A nanobody against a plasmid stabilization system protein

The target is a plasmid stabilization system protein from Bacillota, or possibly one domain of it.

Target sequence: MYQVKPKNINRFKHDFERLEKREREKVWQALKTLTEIPVPPNAICLEKNYYRLKIDNIRILYQILDEKIILIGAIVKRNENTYKNWKKYFK

Starting nanobody, numbered sequentially along the chain: QVQLVESGGGLVQAGGSLRLSCAASGSISRLSSMGWYRQAPGKQRELVAAILGSDLTRYGDFVKGRFTISRGNAKNTVYLQMNSLSVEDTAVYYCAAKSAKFLFGPVDYWGQGTQVTVSS

Computed backbone of the complex, before any changes:
Amino acid sequence: MYQVKPKNINRFKHDFERLEKREREKVWQALKTLTEIPVPPNAICLEKNYYRLKIDNIRILYQILDEKIILIGAIVKRNENTYKNWKKYFK
Amino acid sequence: QVQLVESGGGLVQAGGSLRLSCAASGSISRLSSMGWYRQAPGKQRELVAAILGSDLTRYGDFVKGRFTISRGNAKNTVYLQMNSLSVEDTAVYYCAAKSAKFLFGPVDYWGQGTQVTVSS
Repeated sequence: MYQVKPKNINRFKHDFERLEKREREKVWQALKTLTEIPVPPNAICLEKNYYRLKIDNIRILYQILDEKIILIGAIVKRNENTYKNWKKYFK
Repeated sequence: QVQLVESGGGLVQAGGSLRLSCAASGSISRLSSMGWYRQAPGKQRELVAAILGSDLTRYGDFVKGRFTISRGNAKNTVYLQMNSLSVEDTAVYYCAAKSAKFLFGPVDYWGQGTQVTVSS
């Protein structure tokens, strides 16, 4: 079973709490699913060990680390700038 | 260090209602969730309700819509409104909190517990 943690807790709270209630529920369940299925069908590999999970217009950017740890970099809305600059969320 | 203090427990007749409160103090900015667990004699503690952020809630299966968890205006307080109580709800109710280290995992902080007794 994988452990899920935010890279930056303050960014995670900001990203998560600005979502609508229905969106927060979907995101929370998707994050819980990662503990059992680290690369689910709605995830795309961006680079070795880096993934983007699609939920409606929401994207969850995450990294799989050794020792079964999943690091949440950001929760963002769909746009082209998100795809171009995703590495900044893991620095 | 986080301290959790419960209040609002007591004796109530079946079909009645109670409202539990939990106040958190200390290093509370690092908490990811707060919630309620209960333990009846001879049984393990079980989730009653949890709230993450401002309004993302989860309930134990036995709640069946009878209980509602909410957060106070200050983020350091949570409430549990318990309606349609039955004798099976008799237990010690514990406030619980989890730090932000891992989103899914065991409770990091427990309150002392408050007794809820439902008489028929």

All structures and outcomes here are computed, with designs compared by a predicted interface score and not by measured affinity.

The first round makes the change A100->V in the binder's CDR3 loop, where alanine rests against the target's I9. The variant scores about level with the starting design, and alanine stays. Valine touches the same I9, so its extra methyl groups apparently find little more to engage.

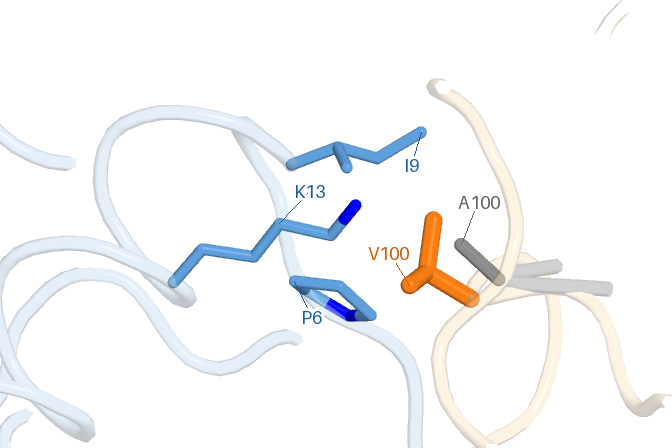
A100->V is shown near the target's P6, I9 and K13, with the old side chain in gray, the new one in orange and target residues in blue. The close-ups each come from a single predicted structure, whose polar contacts are dashed; the text counts only contacts that most of the models share.

The next change is G53->Y in CDR2, where glycine only grazes the target's E17. This variant is superior by the score and becomes the best design so far. Tyrosine lies against I9, F12, K13, F16 and W28 on the target's helices, probably covering nonpolar surface that glycine leaves bare. Neighboring shifts may contribute: the binder's S54 now meets target E17, and its R58 trades an approach to the target's like-charged K32 for a salt bridge with E25.

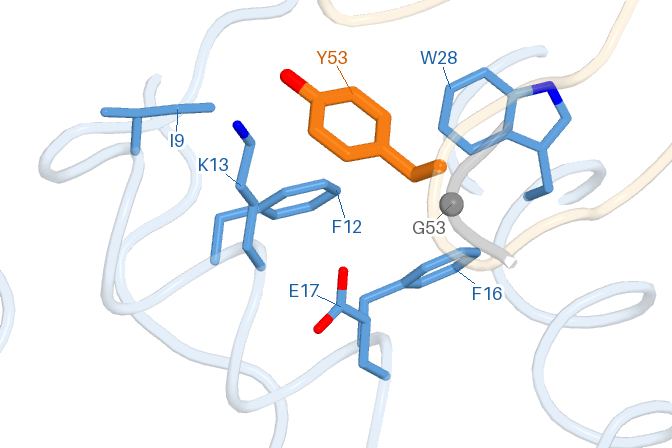
G53->Y is shown among the target's I9, F12, K13, F16, E17 and W28.

With Y53 in place, S32->L replaces a CDR1 serine that has no consistent contact with the target. The change is expected to help and is carried forward. Leucine brushes the target's W28, while the binder's Y53 shifts from target F12 and W28 toward E17, which the binder's S54 no longer touches. A nonpolar neighbor may suit the tryptophan ring better than a hydroxyl does, though so light a contact is only a partial explanation.

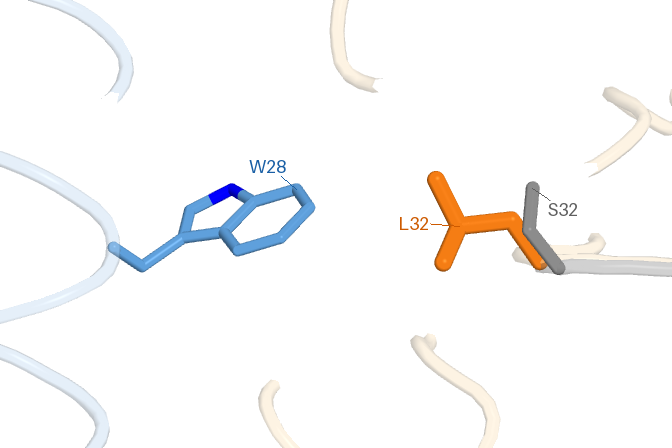
S32->L is shown beside the target's W28.

The following round pairs L32->F with L103->I. The binder's L32 lightly touches target W28, while L103, in CDR3, makes a backbone-to-backbone hydrogen bond with the target's V4 and nestles among V4, P6, F12 and W28. The pair scores far below the best design so far and is dropped. Phenylalanine lies against W28 and isoleucine keeps all of leucine's partners, so the contacts do not explain the loss. A bulky ring at 32 or branching next to the backbone at 103 could fit poorly, but the effects cannot be separated.

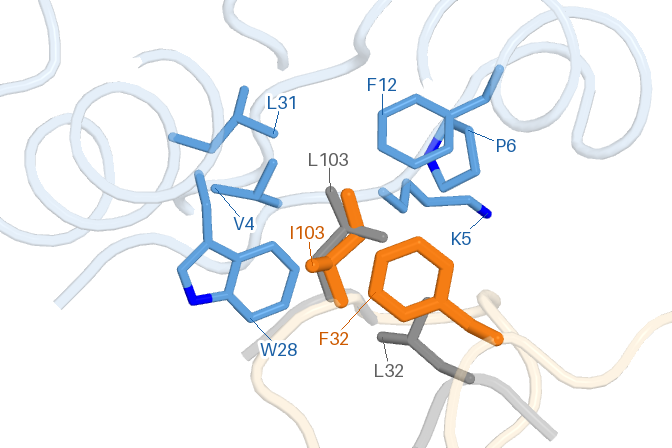
L103->I and L32->F are shown with the target's V4, K5, P6, F12, W28 and L31.

Next, L32->D and Y53->Q alter the leucine near target W28 and the tyrosine resting on target K13 and E17. Together they are expected to hurt greatly, and neither is kept. Both new residues lack a lasting contact with the target. The binder's L56 also loses target E25 and its A100 loses I9, although its R58 gains W28. Polar groups are likely a poor match for this partly aromatic surface, since they shed water at a cost unless a partner replaces it. The share due to each change is unknown.

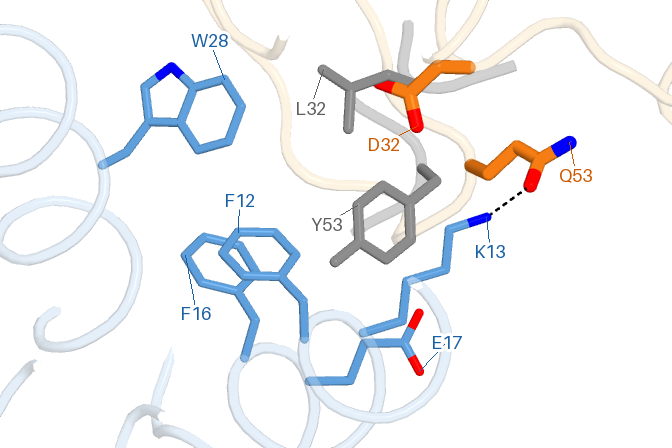
Y53->Q and L32->D are shown with the target's F12, K13, F16, E17 and W28.

Another round combines Y53->L and A100->L. Beforehand, the tyrosine touches the target's K13 and E17, and the alanine touches I9. The result scores above the best design so far, and both leucines are adopted. L53 sits against target K13 and F16, and L100 spans I9, F12 and K13, while the binder's S54 loses a contact with F16. Leucine extends farther than the valine tried at 100, and the pair plausibly covers the helix face well, including the hydrocarbon stem of K13. Neither change can be credited alone.

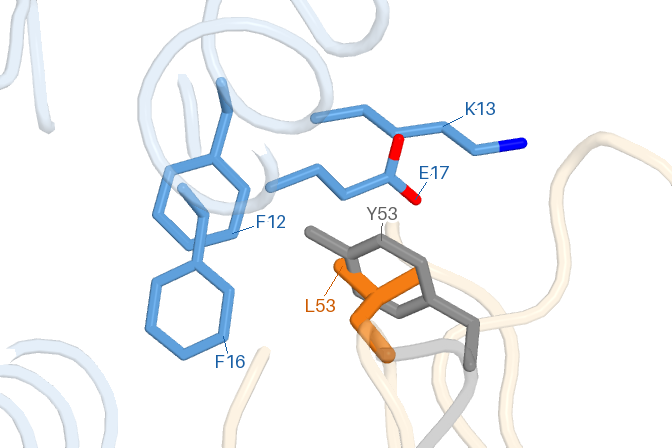
Y53->L is shown against the target's F12, K13, F16 and E17.

The change F104->V concerns a CDR3 ring surrounded by the target's V4, W28, L31, K32 and T35. By the score the variant is far inferior, so phenylalanine remains. Valine reaches only K32 and T35. The binder's L103 also loses target W28, and its R58 loses the salt bridge to E25. The short side chain probably leaves a hollow between the target's strand and helix and unsettles nearby contacts.

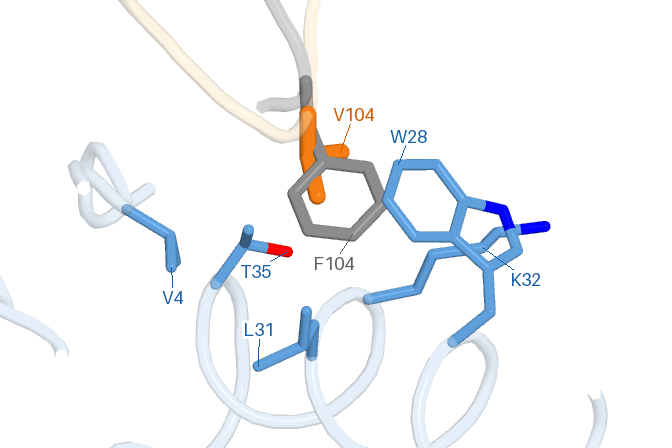
F104->V is shown with the target's V4, W28, L31, K32 and T35.

L103->M and F104->Y then come together. The leucine lies on the target's V4, P6, F12 and W28, and the phenylalanine sits between V4 and the helix bearing W28 and K32. This design falls far below the best design so far in score and is set aside. Methionine keeps the backbone hydrogen bond and leucine's partners, adding target K5. Tyrosine keeps the ring's contacts and adds hydrogen bonds to the target backbone at W28 and K32. Extra contacts thus need not improve a design. Burying a hydroxyl or ordering a flexible methionine may cost more than it returns.

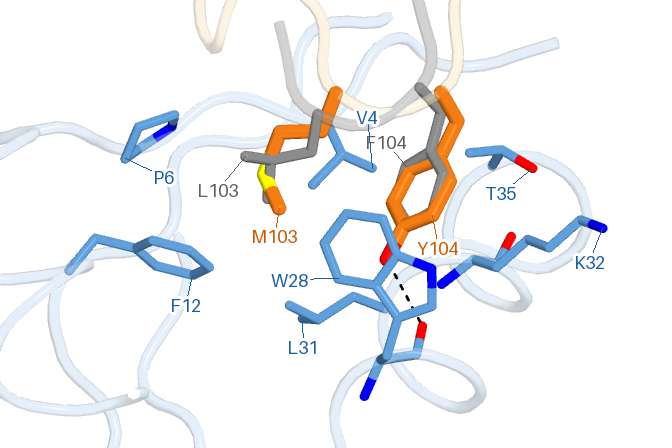
L103->M and F104->Y are shown among the target's V4, P6, F12, W28, L31, K32 and T35.

The next round joins L32->F with F104->Y, at binder positions that both touch the target's W28. The combination is expected to hurt substantially and is not retained. F32 still meets W28, and Y104 again bonds to the target backbone, while the binder's L56 loses target R24. Each change has now appeared in two poorly scoring pairs, which suggests little room for added bulk around W28, but neither has been tested by itself.

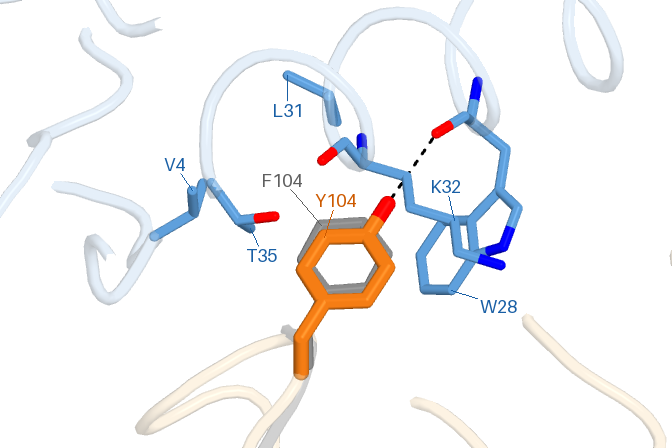
F104->Y is shown with the target's V4, W28, L31, K32 and T35.

With F104->L, an aliphatic side chain replaces the ring that contacts target V4, W28, L31, K32 and T35. The variant is inferior by the score, and F104 stays. Leucine reaches all the same residues, which fits a smaller penalty than valine's. Touching the walls of a pocket is not the same as filling it, however, and the broad, flat phenyl ring probably matches this one more closely.

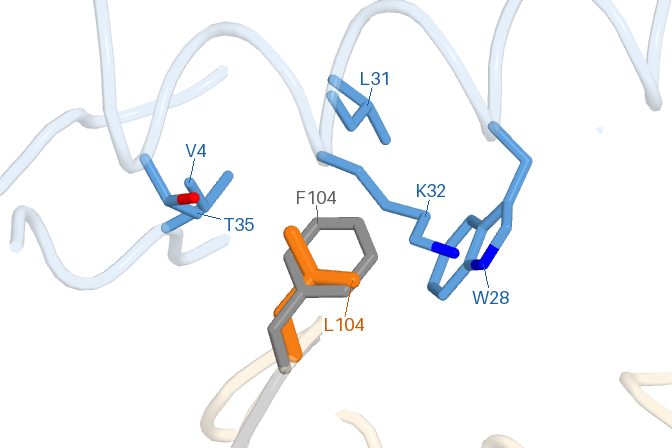
F104->L is shown amid the target's V4, W28, L31, K32 and T35.

S54->G and F102->N follow as a pair. In CDR2, S54 leans on the target's R24 and hydrogen bonds to it through the binder backbone. In CDR3, F102 lies over Q3 and K5 of the target's strand. The new design is superior by the score, and both changes go forward. Glycine preserves the bond to R24, asparagine hydrogen bonds to Q3, and the binder's L53 gains target E17. An amide may suit these polar strand residues better than a phenyl ring, and glycine may let CDR2 settle. Either or both could account for the gain.

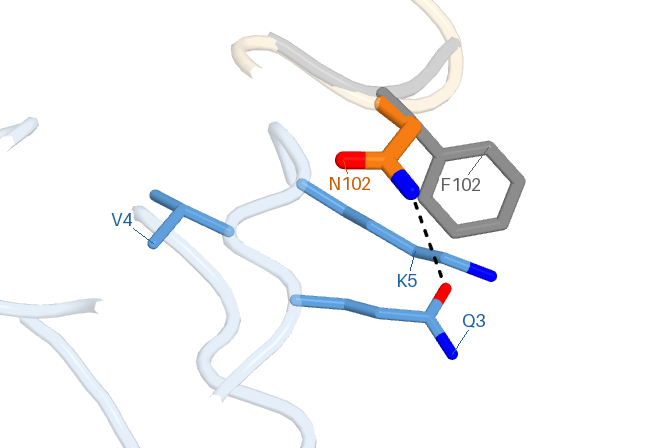
F102->N is shown beside the target's Q3, V4 and K5.

The change L56->K acts on a CDR2 leucine in contact with the target's F16, K21, R24, E25 and W28. It scores below the best design so far, and leucine is retained. Lysine merely skims E25, and the binder's R58 loses its salt bridge to that residue. Although the glutamate offers an opposite charge, the site appears to favor nonpolar contact with its rings and side-chain stems, and the target's K21 and R24 may repel another positive group.

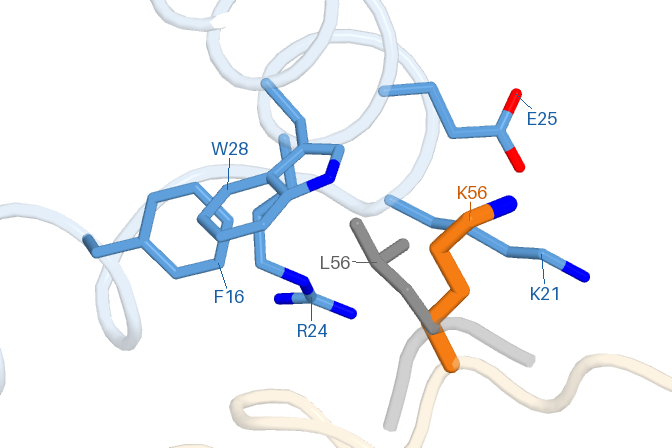
L56->K is shown with the target's F16, K21, R24, E25 and W28.

In CDR3, K98->P and K101->E are made together. K98 has no regular partner on the target, and K101 has only glancing contact with its K5 and P6. The pair is expected to hurt severely, so both lysines stay. Proline makes no steady contact either, and glutamate now lies on target I9. Meanwhile the binder's L100 loses I9 and F12, and its L32 loses W28. These indirect losses suggest a reshaped loop, whether from proline's backbone constraint, the charge reversal or both.

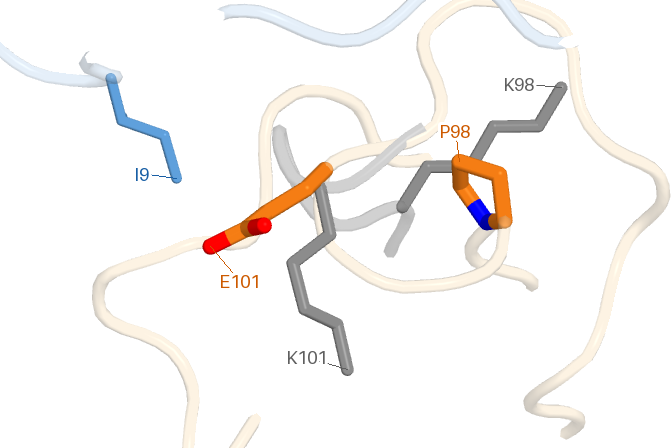
K101->E and K98->P are shown with the target's I9.

S29->Q changes a CDR1 residue whose backbone hydrogen bonds to the target's K13. The score is essentially unmoved, and serine is kept. Glutamine makes the same bond, as is reasonable for an interaction that does not use the binder's side chain.

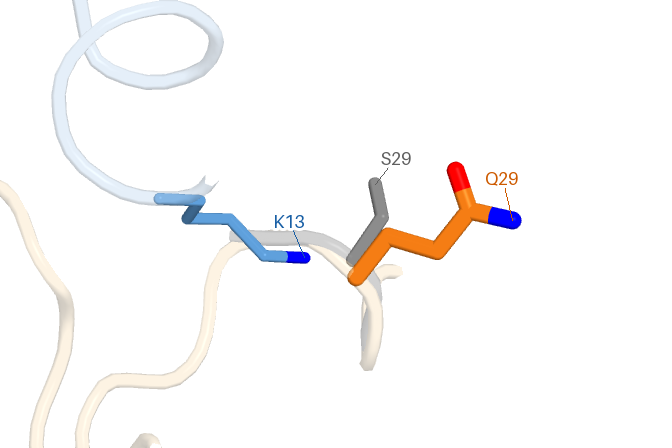
S29->Q is shown near the target's K13.

A further round couples S29->A, at that same backbone contact, with L56->W, at the leucine lying among target F16, K21, R24, E25 and W28. The variant is greatly inferior by the score and is discarded. Alanine maintains the bond to K13. Tryptophan keeps F16, E25 and W28 but loses K21 and R24, and the binder's N102 no longer bonds to target Q3. Since position 29 tolerates glutamine, an oversized tryptophan is the likelier cause, although this round does not isolate it.

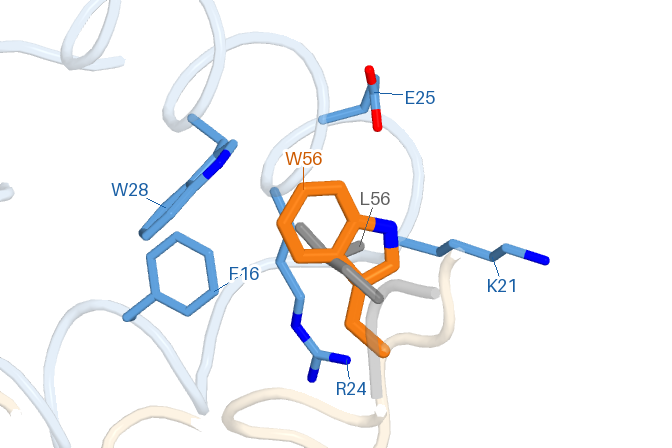
L56->W is shown among the target's F16, K21, R24, E25 and W28.

L32->V shortens the CDR1 side chain that rests on the target's W28. It is expected neither to help nor to hurt, and leucine remains. Valine also reaches W28, suggesting that a modest aliphatic group is enough here.

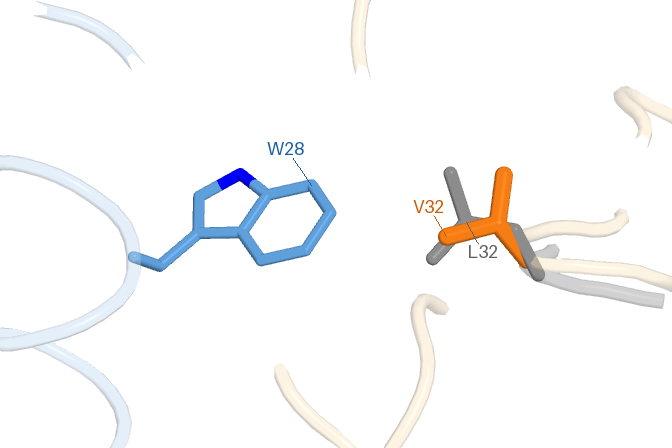
L32->V is shown next to the target's W28.

The best design overall carries S32->L, G53->L (by way of tyrosine), S54->G, A100->L and F102->N. It scores far above the start, and its interface is predicted with confidence.

Its sequence is: QVQLVESGGGLVQAGGSLRLSCAASGSISRLLSMGWYRQAPGKQRELVAAILLGDLTRYGDFVKGRFTISRGNAKNTVYLQMNSLSVEDTAVYYCAAKSLKNLFGPVDYWGQGTQVTVSS

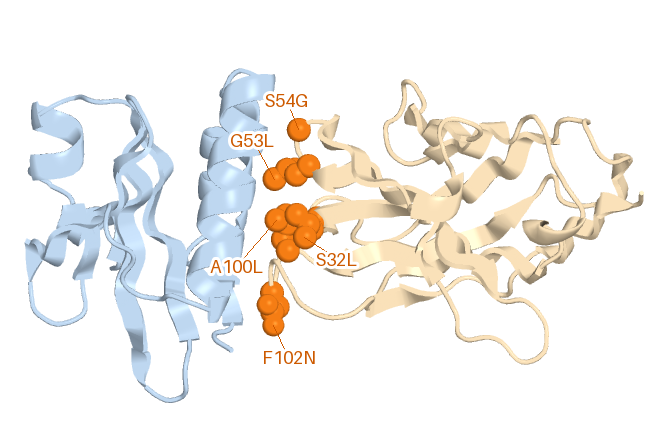
The whole final complex is shown with the target in pale blue, the binder in pale orange and the side chains that differ from the start as orange spheres.

Against this target, the predictions favor well-fitted nonpolar side chains over the helices. The binder's F104 occupies the pocket formed by target V4, W28, L31, K32 and T35, where smaller aliphatic residues score lower. Beside it, L103 covers target V4, P6 and F12 and bonds to the strand backbone. Leucines at binder positions 53 and 100 together cover the helix face from I9 to E17, and leucine at 56 lies between target F16 and W28. The binder's L52 and a leucine or valine at 32 add further contact with W28.

Polar contacts complete the modelled interface: the binder backbone at 29 and 54 bonds to target K13 and R24, its R58 pairs with E25, and its N102, favored together with G54, bonds to Q3. The predictions disfavor shrinking F104 or placing lysine at 56. On the less certain evidence of paired changes, they also disfavor polar residues at 32 and 53 together, bulkier aromatics at 32, 56 or 104, isoleucine or methionine at 103, and proline at 98 with glutamate at 101.